Scientist: The target is the SEC7 domain of the Arabidopsis thaliana ARF guanine-nucleotide exchange factor GNL1: FVRKVKHIKKKLMLGADRFNRDPNKGLQYLQGVHLLPEKLDPKSVACFFRYTCGLDKNVMGDFLGNHDQFCIQVLHEFAKTFDFQNMNLATALRLFVGTFKLSGEAQKIHRVLEAFSERYYEQSPHILIDKDAAFVLAYSIILLNTDQHNAQVKTRMTEEDFIRNNRTINGGADLPREYLSEIYHSIRHS

The starting design is an 89-residue minibinder: DVNIDDLDPEELEDYLAKMAFLAVKFELMLLTLNGGGEEYAGNVHLSTKNFGELIQIIADFRKAKTAEEFRALRAQIEALLAQVKKEAQ

The two are predicted to dock like this:
Amino acid sequence: FVRKVKHIKKKLMLGADRFNRDPNKGLQYLQGVHLLPEKLDPKSVACFFRYTCGLDKNVMGDFLGNHDQFCIQVLHEFAKTFDFQNMNLATALRLFVGTFKLSGEAQKIHRVLEAFSERYYEQSPHILIDKDAAFVLAYSIILLNTDQHNAQVKTRMTEEDFIRNNRTINGGADLPREYLSEIYHSIRHS
Amino acid sequence: DVNIDDLDPEELEDYLAKMAFLAVKFELMLLTLNGGGEEYAGNVHLSTKNFGELIQIIADFRKAKTAEEFRALRAQIEALLAQVKKEAQ
């Protein structure tokens, strides 16, 4: 039993090392050693990304942010591996984007926020009216983080400013003040 | 999302051109705000008012369905970028 686990861990480490140098060759190696299916599916790749130690976050981010349809499907399956229950959106977003790194291309950021917002909404339908509200709030949180933590900013947005700037984003209605207040202070004190 | 099957060829071309334009404008906004995306330091600070205007534009973009709505959003983004540039001087 212990020897079998050590063999599997060694093969995963080799697959991770190859993936970090060339994603396609890494995935092919893992298929060849039967740790990924012969017919590769997005869910299997997402689980490999989520639960395998030693993956380069930049290589993962390039894969997850790619415009290729298979990579988009992997991104959405990857988001589904997260449990955001009982997390405000700021906490959930920080957890999600902390697992990989993105280049600064707007289209990659948009696709990542799309996948995150869909998953977060699935688990928070009692607060948010739809995934679009989650997307807008996620974007607002990214902007707030820059406002609160950029050393060059002299006058920072207040809690009341943040709440006012997010009015009507919940399908024409407002989010609860206490929810936005919790988010503001989570970002301010991080 | 726009239902592409409901558009005639001229309407479809117009829609696709607008989507490409807005994608470029969102990229410029991110580059202006975040200094290239990977580095969130030091480029352009949004005033409280401009922050709120940007959030409303993004919300409206998520709901837009017609070429006219996208045209109006383009005009709003261009006006906001001009104001952000003016305030940075």

Where do they meet?

Colleague: Mainly along the binder's second helix. Its Phe51 sits among target residues including Leu143, Leu144, Met157 and Phe162, while its Arg62 forms salt bridges with the target's Glu114 and Asp132. All structures and binding effects here are computed, not measured, and may be mistaken.

Scientist: What happens with phenylalanine in place of the binder's Leu54 and histidine in place of Ile55?

Colleague: The pair is predicted to be neutral, so the start remains the running best. In a different pose, position 54 trades the target's Leu143 for Tyr139, and His55 hydrogen bonds to target Ser140 and Asn166, without net benefit.

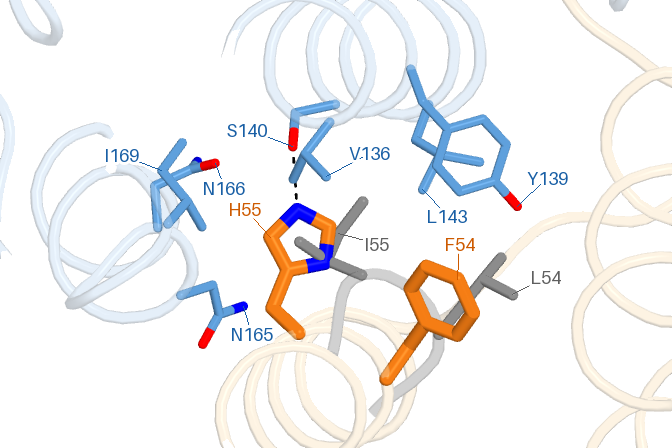
Phenylalanine in place of Leu54 and histidine in place of Ile55 near target Tyr139 and Ser140, with old side chains gray, new ones orange and target residues blue. Dashes in these pictures mark polar contacts in a single prediction; the text follows the consensus of the predictions, so the two can differ.

Scientist: And serine in place of Asp1?

Colleague: That is also predicted to be neutral and is dropped. The pose shifts, but neither terminal residue holds a lasting contact with the target.

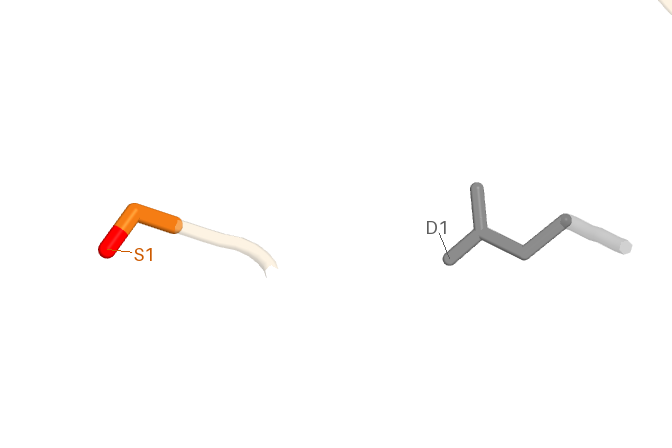
Serine in place of Asp1, with the old binder overlaid on the new pose and no target residue nearby.

Scientist: What about aspartate in place of Ile4, with serine in place of Thr48?

Colleague: This mutant is expected to bind about equally and isn't kept. Position 4 makes no stable target contact. Ser48 retains a backbone hydrogen bond to the target's Asn165 and adds another bond there, but loses packing against target Asp161.

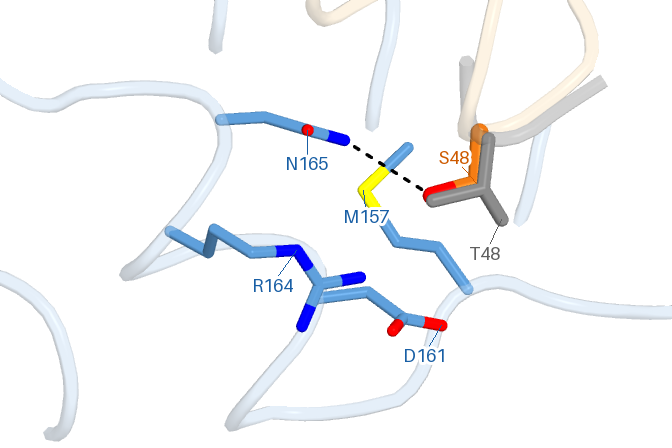
Serine in place of Thr48, near target Asp161 and Asn165.

Scientist: And histidine in place of Thr48?

Colleague: It is predicted to diminish binding, so threonine stays. Histidine gains hydrogen bonds to the target's Asp161 and Thr155 backbone and rests against its Met157. Those gains don't explain the loss, though the larger ring may fit awkwardly.

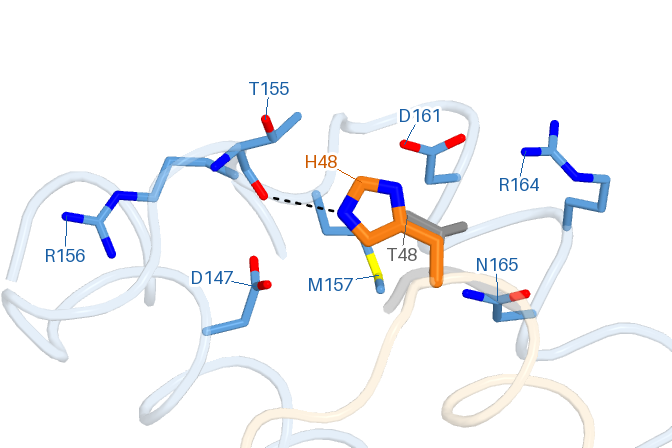
Histidine in place of Thr48, near target Thr155, Met157 and Asp161.

Scientist: How does histidine in place of Arg62 fare?

Colleague: It is predicted to boost binding and becomes the running best. Both salt bridges disappear, while packing against the target's Asp132 and Phe135 remains. The pose shifts, bringing Lys25, Phe26 and Met29 of the binder's first helix against target His110. That might help, although similar contacts arose in earlier mutants without benefit.

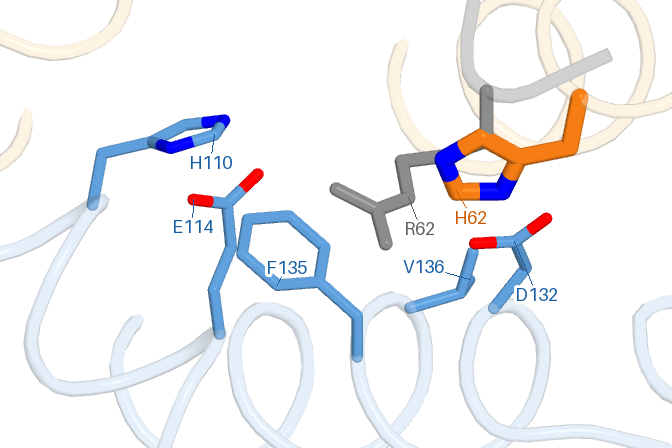
Histidine in place of Arg62, near target Glu114, Asp132 and Phe135.

Scientist: From there, isoleucine in place of Thr32 and serine in place of Thr48?

Colleague: Together they are predicted to be neutral, and neither is retained. On the first helix, Ile32 still lies against the target's Leu143 but lacks the hydroxyl to hydrogen bond with its Tyr139. Ser48 again adds a bond to target Asn165.

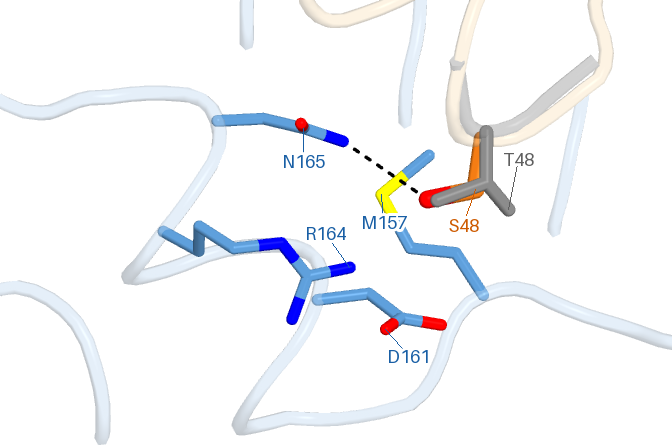
Serine in place of Thr48, beside target Met157, Asp161 and Asn165.

Scientist: What does serine in place of Thr48 do alone?

Colleague: It is predicted to leave binding much the same, so the running best stands. The extra bond to target Asn165 may simply offset the lost packing against target Asp161.

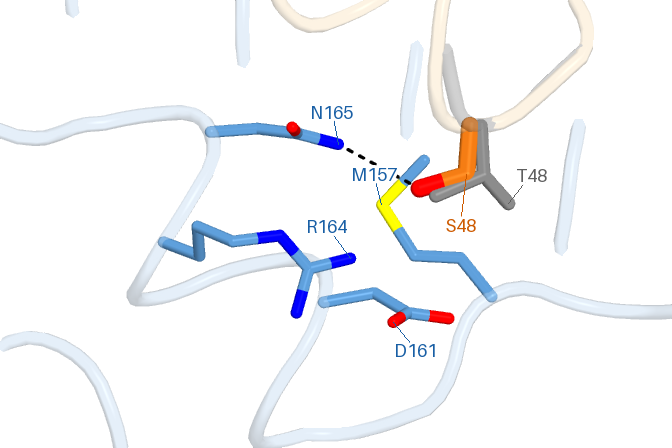
Serine in place of Thr48, with target Asp161, Arg164 and Asn165.

Scientist: What about valine in place of Leu33 and tryptophan in place of His45?

Colleague: That mutant is expected to be a far weaker binder and is discarded. The shorter Val33 keeps the target's Ile109 and Ile142 but no longer reaches its Tyr139. In the binder's loop, Trp45 lies against target Gln152 and Val153, giving up histidine's hydrogen bond to target Asp147. Either change, or both, could be responsible.

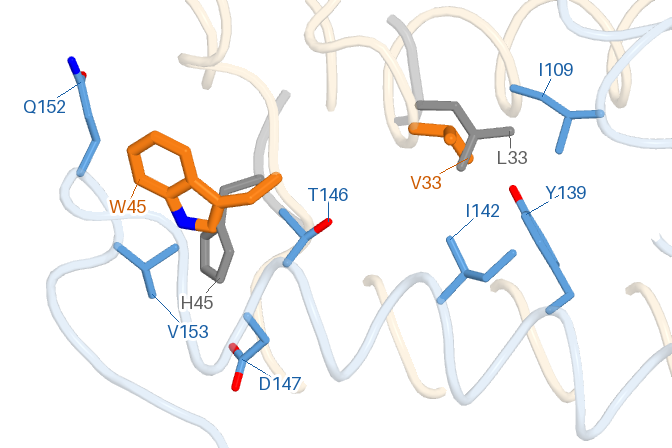
Valine in place of Leu33 and tryptophan in place of His45, near target Ile109, Tyr139, Asp147 and Val153.

Scientist: And isoleucine in place of Thr32 with histidine in place of Phe51?

Colleague: The combination is predicted to be deleterious and is dropped. His51 hydrogen bonds to the target's Ser140 but loses contact with its Phe162 and Asn165. Since Ile32 was tolerated earlier, the likelier cost is putting a polar ring in a largely hydrophobic pocket.

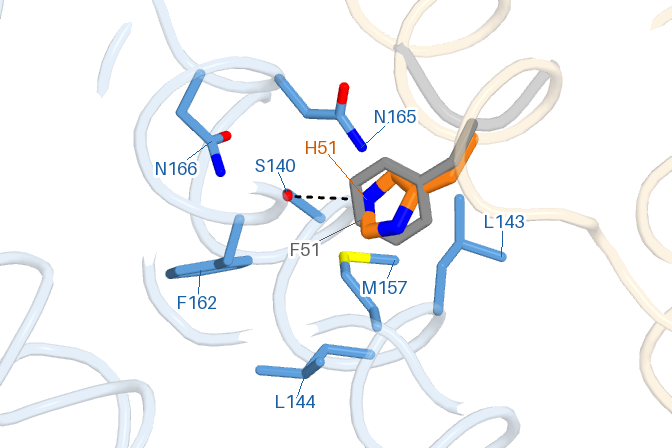
Histidine in place of Phe51, among target Ser140, Leu143, Met157 and Phe162.

Scientist: How about aspartate in place of Leu30 with serine in place of Thr48?

Colleague: This is predicted to be beneficial, and both changes enter the running best. Leu30 only grazed the target's Ala106, whereas Asp30 packs against it and hydrogen bonds to its backbone, a natural role for a carboxylate. Ser48 contacts target Asp161 and Asn165. Serine alone made no difference, which points to Asp30, possibly with serine's help.

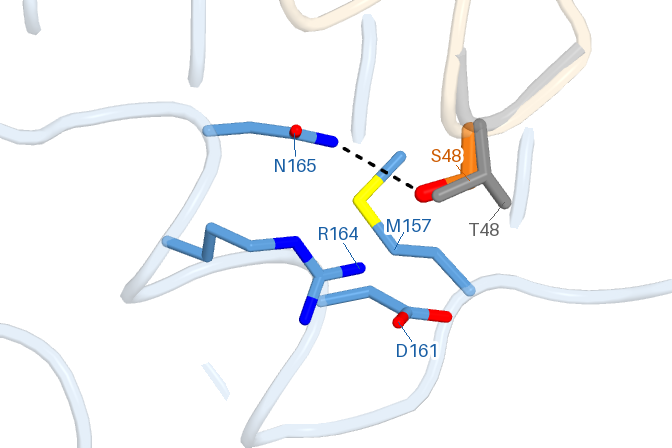
Serine in place of Thr48, alongside target Asp161 and Asn165.

Scientist: What about histidine in place of Phe26 and isoleucine in place of Thr32?

Colleague: They are predicted to boost binding slightly, and both are carried forward. His26 covers the same target residues as phenylalanine: Ala106, Gln107 and His110. Ile32 loses the hydrogen bond to target Tyr139, but the binder's Lys25 picks one up. The small gain can't be assigned to either change.

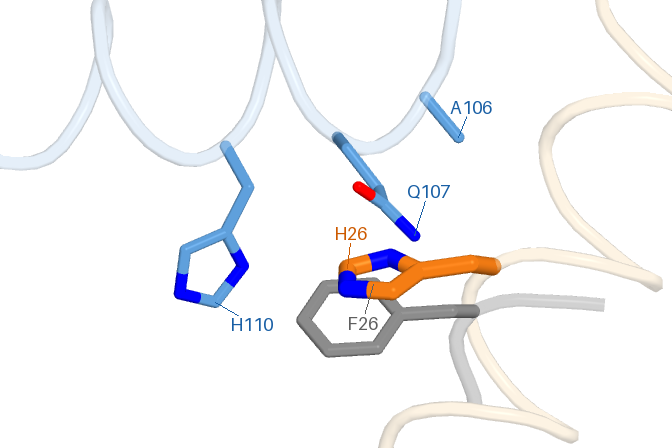
Histidine in place of Phe26, near target Ala106, Gln107 and His110.

Scientist: And threonine in place of Gln56?

Colleague: The change is predicted to be neutral, and glutamine stays. The shorter side chain loses a hydrogen bond to the target's Thr168, suggesting that this bond contributes little.

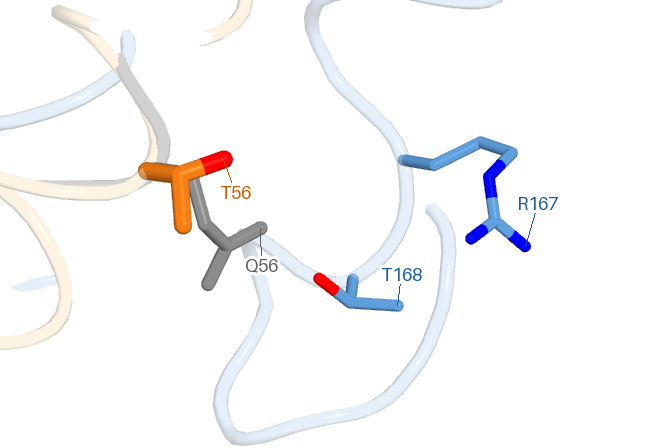
Threonine in place of Gln56, near target Arg167 and Thr168.

Scientist: What happens with tyrosine in place of Asp30 and leucine in place of Ala41?

Colleague: This mutant is expected to be a weaker binder, so the running best holds. Tyr30 merely brushes the target's Ala106, without the backbone hydrogen bond, while loop position 41 skims target Gln152 either way. The lost bond is a plausible cause, though the changes aren't separated.

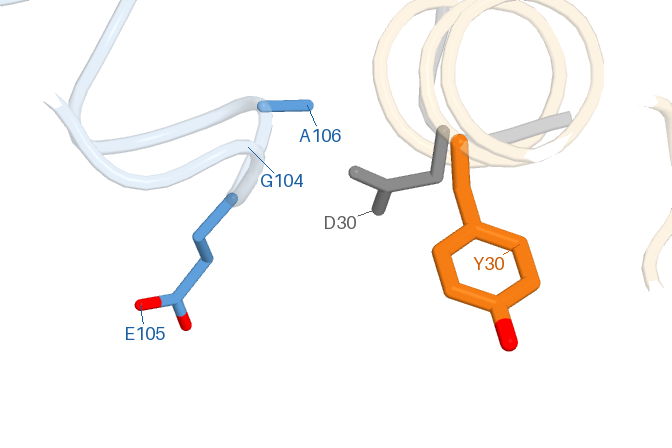
Tyrosine in place of Asp30, near target Gly104, Glu105 and Ala106.

Scientist: And threonine in place of Leu22 with isoleucine in place of Phe51?

Colleague: The pair is predicted to be neutral and isn't adopted. Thr22 gives up a marginal contact with target His110. Ile51 loses several of phenylalanine's partners but keeps the target's Leu143 and Met157 and reaches its Asp147. Hydrophobic character may matter more here than a ring.

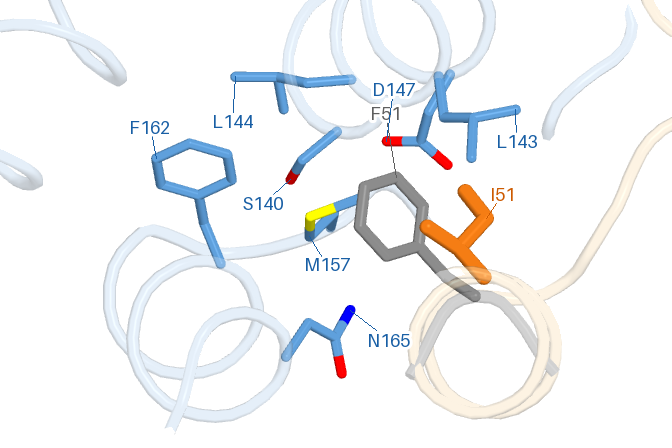
Isoleucine in place of Phe51, among target Leu143, Asp147 and Met157.

Scientist: What about phenylalanine in place of His26 and lysine in place of His62?

Colleague: That mutant is expected to be a stronger binder and becomes the running best. Position 26 keeps the same partners, while Lys62 restores salt bridges to the target's Glu114 and Asp132 and still lies against its Phe135. Charge pairing may help, but arginine made those bridges and did worse than histidine, and Phe26 could share the credit.

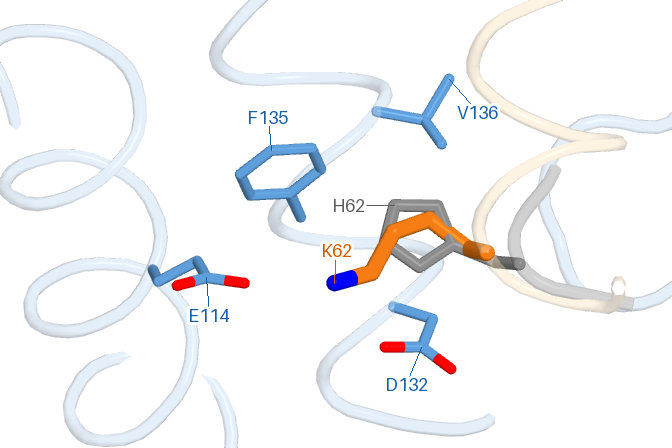
Lysine in place of His62, near target Glu114, Asp132 and Phe135.

Scientist: And glutamate in place of Asp30 with arginine in place of Lys62?

Colleague: These are predicted to be neutral and aren't kept. Both preserve charge and the main contacts: Glu30 bonds to the backbone of target Ala106, and Arg62 pairs with the same two acidic residues.

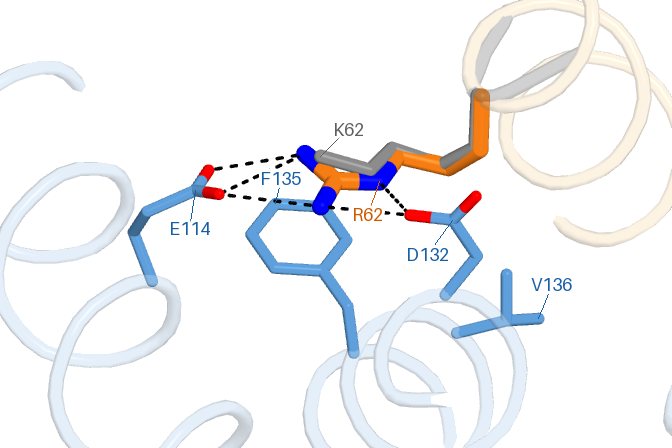
Arginine in place of Lys62, near target Glu114 and Asp132.

Scientist: Which design is best overall?

Colleague: The one with aspartate in place of Leu30, isoleucine in place of Thr32, serine in place of Thr48 and lysine in place of Arg62. It is expected to be a far stronger binder than the start, and its interface is modelled with confidence.

Its sequence is: DVNIDDLDPEELEDYLAKMAFLAVKFELMDLILNGGGEEYAGNVHLSSKNFGELIQIIADFKKAKTAEEFRALRAQIEALLAQVKKEAQ

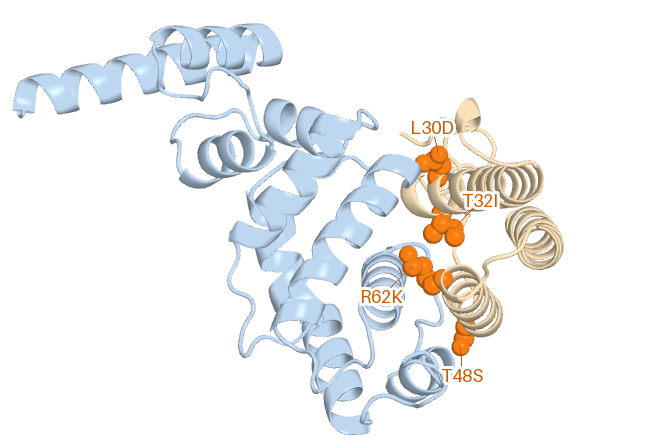
The whole final complex, with the target pale blue, the binder pale orange and side chains that differ from the start as orange spheres.

Scientist: So what does this target want from a binder?

Colleague: The predictions favor contact from both helices. On the first, they favor an acidic residue at 30 to meet the backbone of target Ala106, with a ring at 26 against target His110. On the second, they favor a hydrophobic residue at 51 against target Leu143 and Met157, and a small serine or threonine at 48 beside target Asn165. At 62, lysine suits the target's Glu114 and Asp132, while arginine's showing seems to depend on the surrounding design.

They disfavor histidine at 48 or 51, tyrosine at 30 combined with leucine at 41, and above all valine at 33 combined with tryptophan at 45. An added hydrogen bond is no guarantee of stronger predicted binding: the side chain's size and polarity apparently have to suit the site too.